# Fitting a nanobody to a Nocardiopsis phage tail fiber protein

This site on a Nocardiopsis phage tail fiber protein poses a mixed chemical problem: a binder must cover nonpolar side chains on strands and helices while satisfying the backbone groups and charges beside them. All structures and binding effects described here are computed predictions, not experimental findings.

Target sequence: MTNFVADFFDPMLDTGAETAVSASLHTSLPDSRGSAEVDGGAYSRQSVTWSDASGGTLTASSGVTFSVPSDTTVSHIGFWGSGGTWKGSARLNEPQPFPSSGTLTIDPLTISLENAE

Starting nanobody: QVQLQESGGGLVQAGGSLRLSCAASGTIDGISFMGWYRQAPGKERELVAGIYGDGSTKYADSVKGRFTISRDNAKNTVYLQMNSLKPEDTAVYYCAVIVWGDRGDLTLIFYWGQGTQVTVSS

Folding the sequences together gives this model.
Amino acid sequence: MTNFVADFFDPMLDTGAETAVSASLHTSLPDSRGSAEVDGGAYSRQSVTWSDASGGTLTASSGVTFSVPSDTTVSHIGFWGSGGTWKGSARLNEPQPFPSSGTLTIDPLTISLENAE
Amino acid sequence: QVQLQESGGGLVQAGGSLRLSCAASGTIDGISFMGWYRQAPGKERELVAGIYGDGSTKYADSVKGRFTISRDNAKNTVYLQMNSLKPEDTAVYYCAVIVWGDRGDLTLIFYWGQGTQVTVSS
């Protein structure tokens, strides 16, 4: 049952990823329009280029580094298409507090597909 | 944990219609994909139709123009309206849902339904 998932879903991952060209940071769970995005300072969305999916994993060709303004706690990363279309978000392992401005690097940037147990 | 409840299958004459439903319940944090796969005897499971998190849809060529997928976001339910059914549409239809995991990593979790039989007689 589960062992054909990678072969079945690599095209699905590639299709979704090929439309996601930038990443963003968020301070809480975004809504369907990408709410709660970090704002201020030198923060901006970062470009993402994806390698082909393999083994149920989609990997960016390089990691991403964001400038994060002070007094900001980052909890989610978001993804956007070429027309600014919201694609979705994932929760970070741990919220990342920035009482002073700094940088947040995600490298490697990967998205994995797993079967439910 | 996500649970899937499928309904709507059955026996129908060629040219007829059926509507499949799949309700997802449980801890759902960001649905990336909802859709339907089907498997006929002796064949591999194939994608029939799906809706991605951004609302875009995808259909297999063999069903395009006849099947319509839609989603009720408030109920986390996906529907497949199947019109102009043909005997070659006979298969077990599986609901598929992909959600972001809740462990704070970039993981998508795939859930399958138990399947519902659709049989189209000539």
């Amino acid at each position: 049952m589960t062992n054909f998932v990678a072969d079945f879903f690599d095209p699905m991952l590639d299709t979704g990823a090929e439309t996601a060209v930038s990443a963003s940071l968020h301070t809480s769970l975004p809504d369907s329009r990408g709410s709660a995005e970090v704002d201020g300072g030198a923060y901006s969305r970062q470009s993402v280029t994806w390698s082909d999916a393999s083994g149920g994993t989609l990997t960016a060709s390089s990691g991403v580094t964001f400038s994060v303004p002070s007094d900001t706690t980052v909890s989610h990363i978001g993804f956007w298409g070429s027309g600014g279309t919201w694609k979705g978000s994932a929760r970070l392992n741990e919220p990342q507090p920035f009482p002073s401005s700094g940088t947040l690097t995600i490298d490697p940037l990967t998205i994995s597909l797993e079967n439910a147990e | 944990q996500v649970q899937l409840q499928e309904s709507g299958g059955g026996l129908v004459q060629a040219g007829g219609s059926l509507r499949l439903s799949c309700a997802a319940s449980g801890t759902i944090d960001g649905i990336s994909f909802m859709g339907w796969y089907r498997q006929a005897p002796g064949k591999e499971r194939e994608l029939v139709a799906g809706i991605y998190g951004d609302g875009s849809t995808k259909y297999a060529d063999s069903v395009k123009g006849r099947f319509t997928i839609s989603r009720d976001n408030a109920k986390n339910t996906v529907y497949l309206q199947m019109n102009s059914l043909k005997p070659e549409d006979t298969a077990v239809y599986y609901c598929a849902v992909i959600v972001w995991g809740d462990r704070g990593d970039l993981t998508l979790i795939f859930y399958w339904g138990q399947g519902t039989q659709v049989t189209v007689s000539s």

Numbering runs sequentially along each chain rather than by an antibody scheme. Each round modifies the best design so far and is compared with it.

## CDR3 along the target's strands

Binder L108, in CDR3, rests against target I111 and L113 and makes backbone hydrogen bonds with S112 and E114. Is L108->F a gain, a loss or neutral for binding?

A predicted loss, so leucine stays. The variant cannot be placed reliably on the target; perhaps the ring is too bulky here.

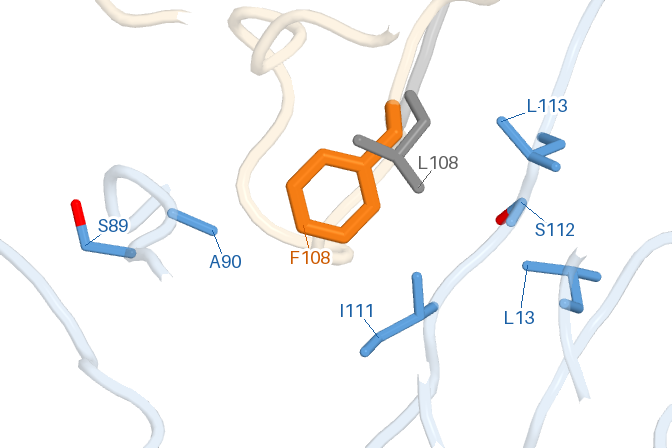
L108->F near target I111 and L113, with the old side chain gray, the new one orange and target residues blue. Dashes in these pictures mark polar contacts in a single prediction; the discussion ignores those that don't recur across predictions.

Binder F110 touches target F9 and L113 and pairs its backbone with E114 and A116. Does F110->Y, combined with L108->F, retain, exceed or fall short of current binding?

It is predicted to fall short, with no dependable binding geometry. Since L108->F loses alone, tyrosine's own effect is unknown.

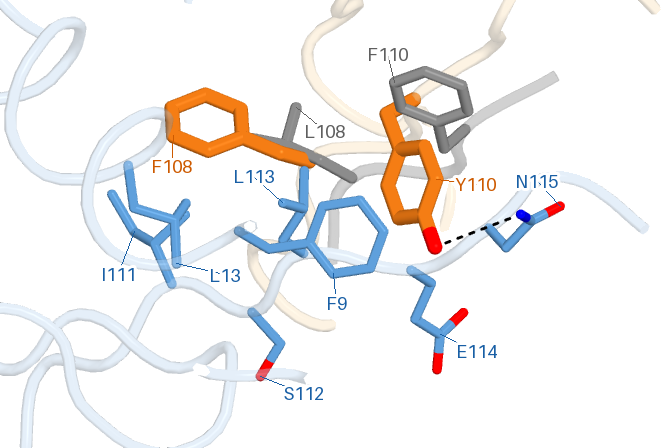
F110->Y and L108->F near target F9, I111 and L113.

In CDR3, R103 grazes target N93, and I109 lies against target A116. Would R103->G with I109->A bind more weakly or more strongly?

More weakly, by prediction. The new contacts are uncertain, and neither truncation can be singled out.

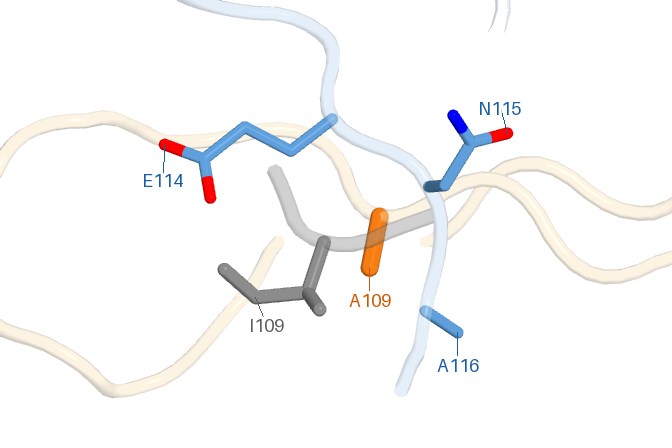
I109->A beside target E114, N115 and A116.

Binder L106 contacts target A90, T110 and I111, while binder F110 meets target F9 and L113. Is L106->F with F110->L a gain, a loss or neutral?

A predicted gain, and both are carried forward. F106 reaches target I77, A90, L92, I106, L109 and T110, while L110 meets target F9 and M12. Both keep their backbone bonds. Binder W112 gains target M1, and binder F33 loses M12. The new ring plausibly fills a hydrophobic pocket better, though neither substitution is tested alone.

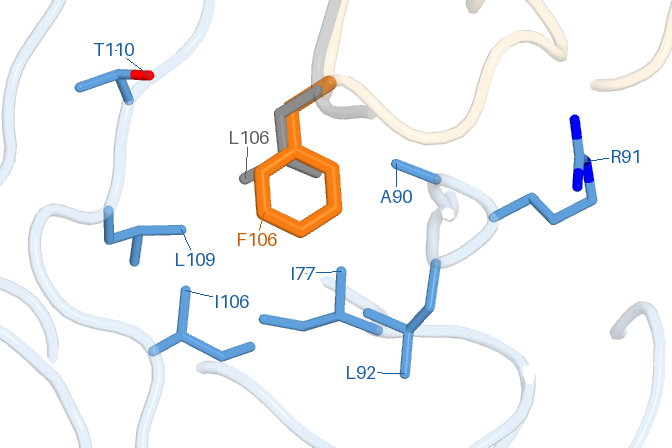
L106->F among target I77, A90, L92, I106 and L109.

Binder L110 now covers target F9 and M12 and bonds to the backbone of E114 and A116. Does L110->P retain, exceed or fall short of that design's binding?

It falls short in the prediction, leaving no trustworthy placement. Proline lacks an amide hydrogen and probably disrupts the strand pairing.

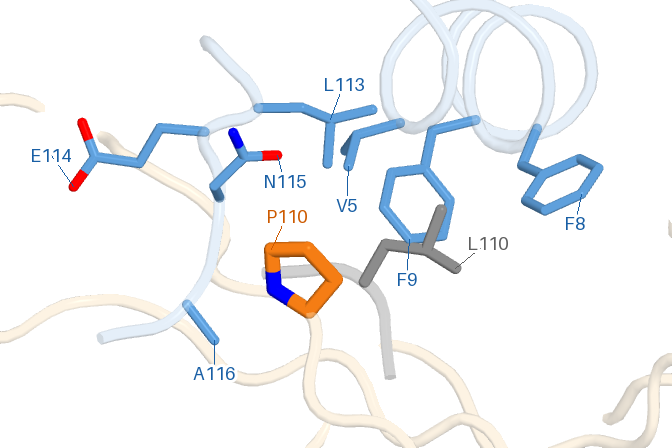
L110->P near target F9, E114 and A116.

In CDR3, W100 spreads over target F79, G88, S89, A90 and I111, and D105 brushes target R91. Would W100->F with D105->T weaken or strengthen binding?

Weaker binding is expected. F100 gains target K87 but loses A90 and I111, and T105 only skims target N93. Binder L110 also loses target F9. The smaller ring may span this surface poorly, although threonine could contribute.

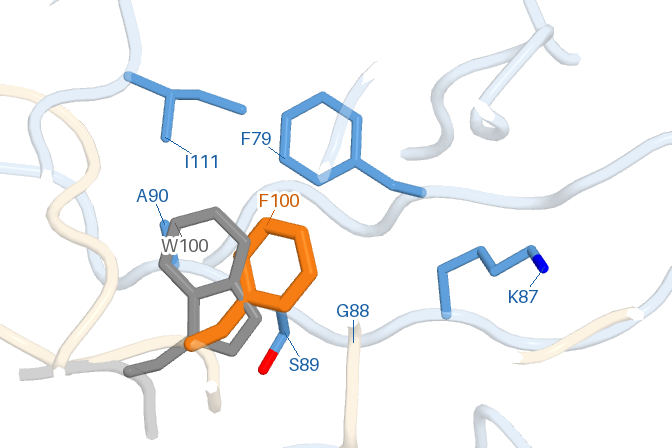
W100->F near target F79, K87, A90 and I111.

## CDR1 and CDR2 alongside CDR3

Binder G30, in CDR1, has no steady target contact. Is G30->N a gain, a loss or neutral?

A computed gain, and it is kept. N30 hydrogen-bonds to target S89, including its backbone, and binder D102 gains a salt bridge with target R91. The amide appears to supply polar groups that glycine lacks.

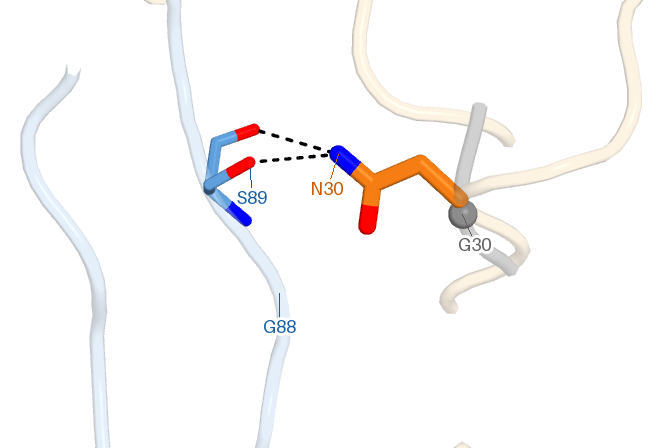
G30->N beside target G88 and S89.

Binder D54, in CDR2, lies against target K87 and forms a salt bridge with it. Does D54->T match, exceed or fall short of the best design so far?

Its modelled binding falls short. T54 touches target T85 and K87 but carries no charge. Losing the salt bridge probably outweighs the contacts that CDR3 gains with target R91 and I111.

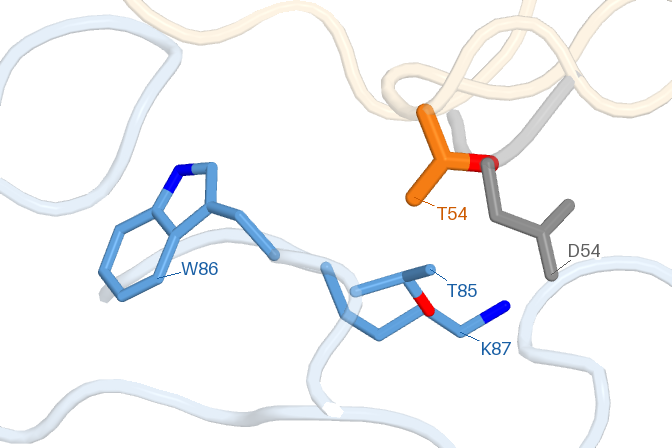
D54->T beside target T85, W86 and K87.

Binder G104 makes a backbone hydrogen bond with target N93, and binder L108 covers target I111 and L113. Would G104->Y with L108->R bind more weakly or more strongly?

Far more weakly, the prediction says, and no reliable arrangement emerges. Arginine may bury a charge among nonpolar residues, tyrosine may crowd the loop, or both.

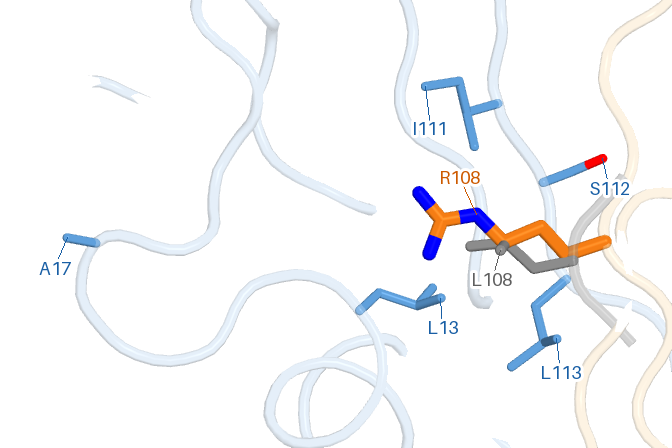
L108->R near target L13, I111 and L113.

Binder S56, in CDR2, has no consistent partner, while binder I109 touches target A116. Is S56->Y with I109->L a gain, a loss or neutral?

A predicted gain, and both join the design. Y56 reaches target T19, and binder L109 keeps the A116 contact. Added coverage of the helix is a plausible reason, but the two effects are not separated.

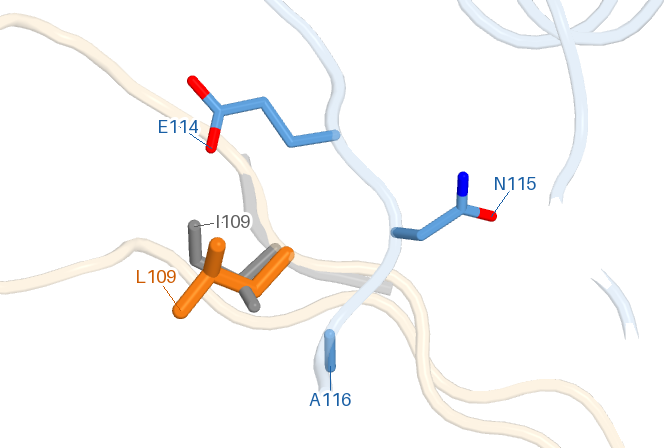
I109->L beside target E114, N115 and A116.

Binder Y52, in CDR2, sits on target T15 and G16, and binder L109 on target A116. Does Y52->L with L109->G retain, exceed or fall short of current binding?

It is predicted to fall far short. The nanobody shifts: L52 meets target E18, G109 merely grazes target L113 and E114, and N30 trades its bonds with target S89 for one to K87. Either original side chain may help hold the binder's orientation.

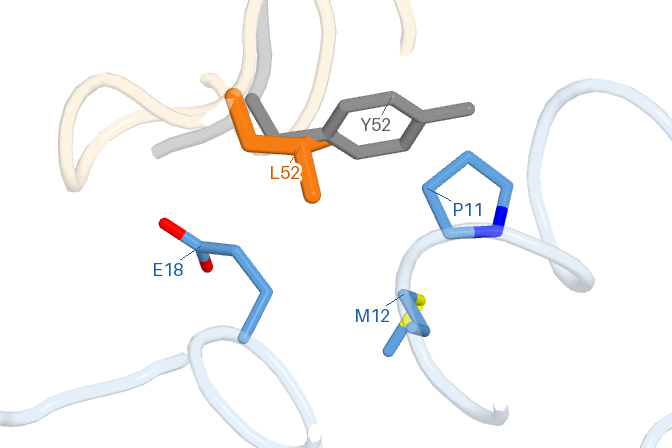
Y52->L near target P11, M12 and E18, with the old binder laid onto the new pose.

## The target segment from W86 to N93

Binder D105 makes only glancing contact with target R91. Would D105->G weaken or strengthen binding?

It is expected to weaken it. The G105 backbone bonds to target N93, but binder G104 loses its own bond there. A second consecutive glycine may loosen the loop.

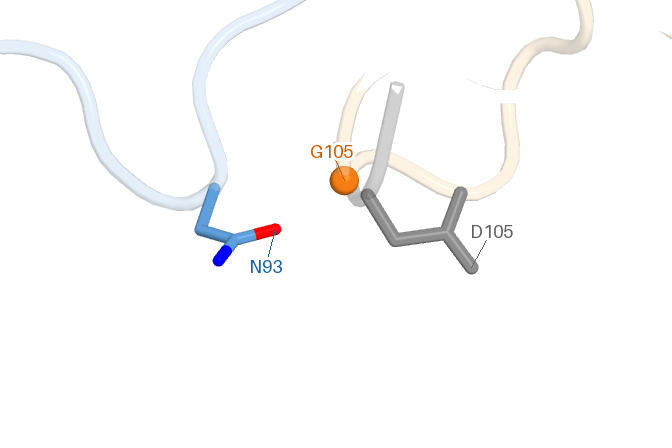
D105->G beside target N93.

Binder G53, in CDR2, skims target W86, and binder Y111, in CDR3, leans on target A116. Is G53->N with Y111->I a gain, a loss or neutral?

A modelled loss. N53 bonds to the backbone of target K87, but binder I111 hardly reaches A116. Binder N30 loses a bond to target S89, and binder K58 loses packing against target T15. The new bond seemingly cannot cover these costs.

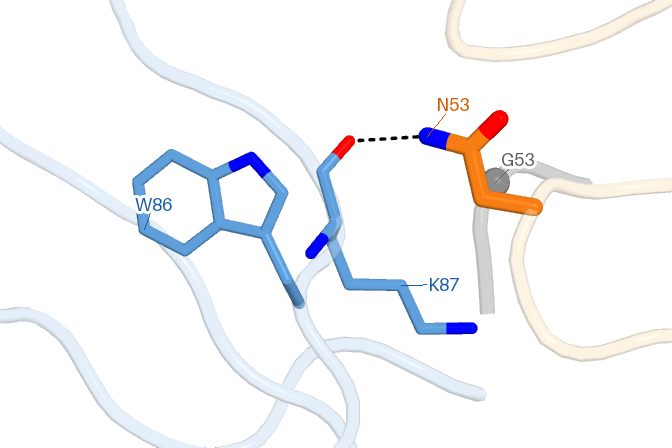
G53->N beside target W86 and K87.

Binder N30 hydrogen-bonds to target S89. Does N30->I match, exceed or fall short of the best design so far?

Its predicted binding falls short. I30 only brushes target P30, G88 and S89. Its side chain cannot hydrogen-bond, which suggests that this position rewards polarity over bulk.

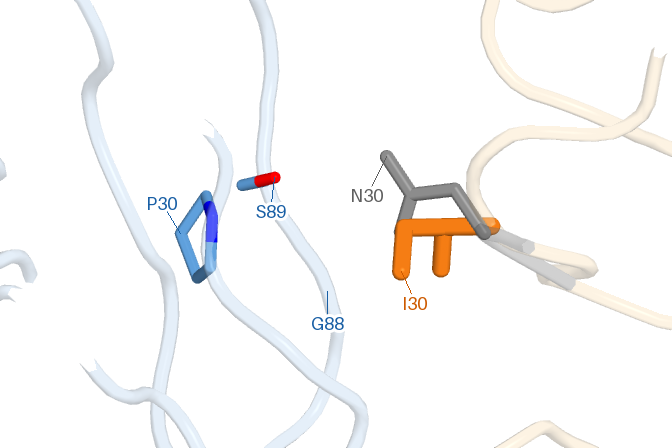
N30->I near target P30, G88 and S89.

Binder D102, in CDR3, holds target R91 through a salt bridge and a backbone hydrogen bond. Would D102->G bind more weakly or more strongly?

Much more weakly, as computed. G102 scarcely meets R91, and binder N30 and G104 lose their bonds to the backbone of target S89 and N93. Aspartate probably both pairs the charge and organizes the loop.

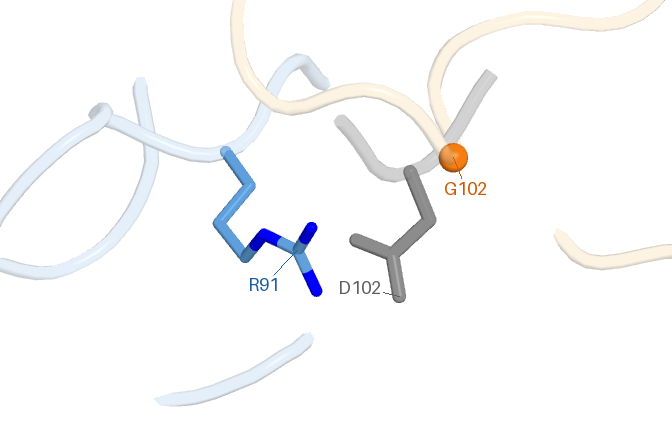
D102->G beside target R91.

## The target's helical face and the surrounding binder loops

Binder Y52 covers target T15 and G16, while K58, also in CDR2, touches and hydrogen-bonds to T15. Is Y52->S with K58->R a gain, a loss or neutral?

A predicted loss. S52 keeps only target T15, R58 moves to target P11, and N30 leaves target S89 for W86 and K87. Both rounds that replace Y52 disturb N30, hinting at a positioning role, though neither isolates it.

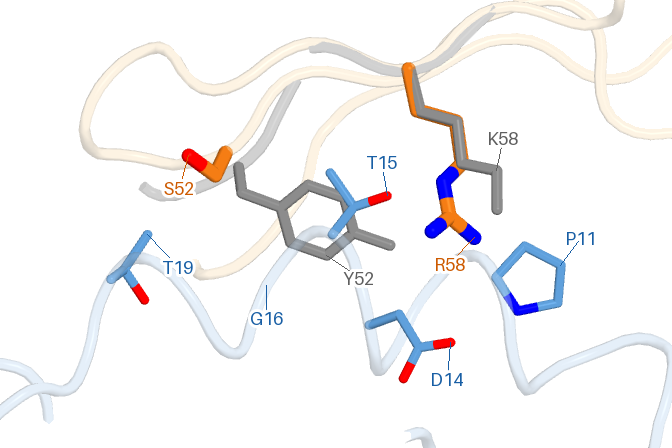
Y52->S and K58->R near target P11, T15 and G16, with the old binder laid onto the new pose.

Binder G104 pairs its backbone with target N93. Does G104->A retain, exceed or fall short of current binding?

It is expected to fall short. A104 presses against target R91 and N93, while binder D102 loses its backbone bond to R91. Even a methyl group may distort this part of CDR3.

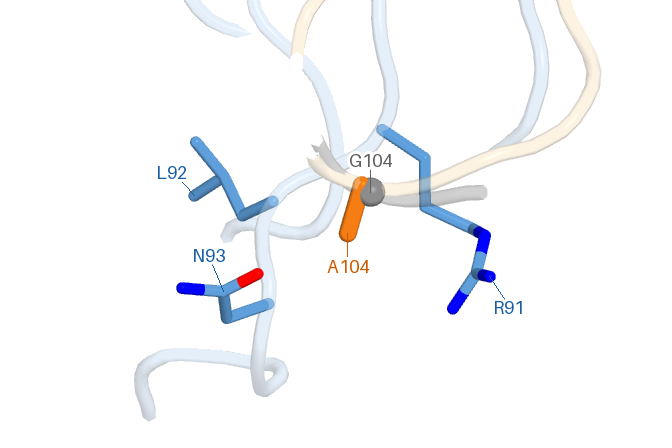
G104->A beside target R91, L92 and N93.

Binder F33, in CDR1, now has no lasting target contact. Would F33->Y bind more weakly or more strongly?

More strongly, by prediction, and it is kept. Y33 has no steady contact either, but binder Y52 gains a hydrogen bond to the backbone of target M12, and binder Y56 reaches target T15. Direct contacts do not explain the gain; Y33 may help position CDR2.

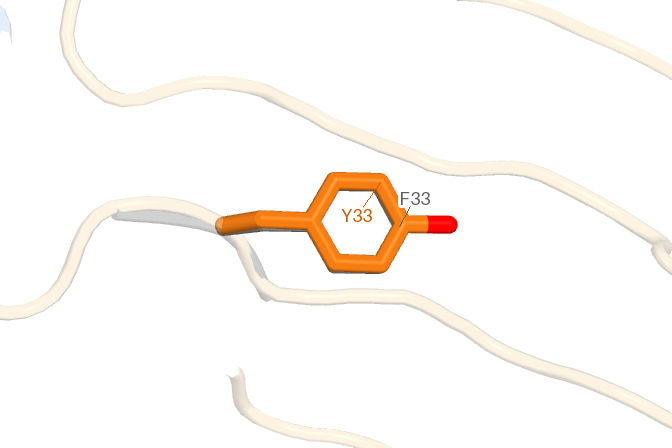
F33->Y, with no target residue close enough to be drawn.

## The whole interface

The overall best design combines G30->N, F33->Y, S56->Y, L106->F, I109->L and F110->L, and is predicted to bind far better than the starting nanobody.

Final sequence: QVQLQESGGGLVQAGGSLRLSCAASGTIDNISYMGWYRQAPGKERELVAGIYGDGYTKYADSVKGRFTISRDNAKNTVYLQMNSLKPEDTAVYYCAVIVWGDRGDFTLLLYWGQGTQVTVSS

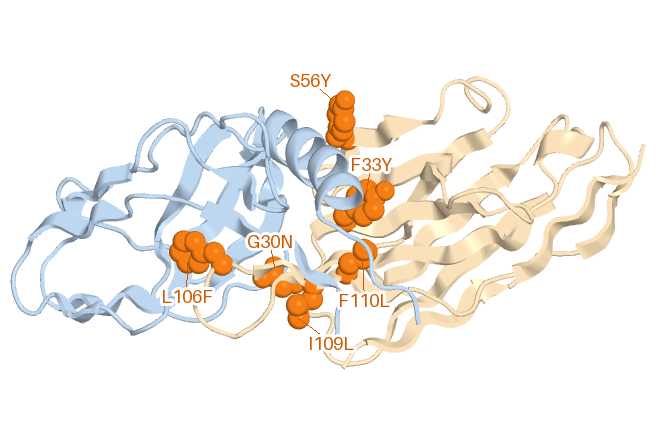
The final complex, with the target pale blue, the binder pale orange and side chains that differ from the start as orange spheres.

The predictions favor a CDR3 that pairs its backbone with target S112, E114 and A116 and presents fitted hydrophobic side chains: tryptophan at binder position 100, phenylalanine at 106, and leucine at 108, 109 and 110. Of these, only 108 and 110 are probed by single substitutions. Framework residues Y37, R45 and W112 cover the patch formed by target F4, F8 and M12.

Around this core, the predictions favor polar partners: binder N30 for target S89, and acidic D54 and D102 for target K87 and R91. Binder Y52, Y56 and K58 cover the helical surface around target T15, with Y33 apparently helping indirectly.

The same predictions argue against proline at binder position 110, extra bulk at 104 or 108, a nonpolar side chain at 30, glycine at 105, and removing the charge at 54 or, especially, 102.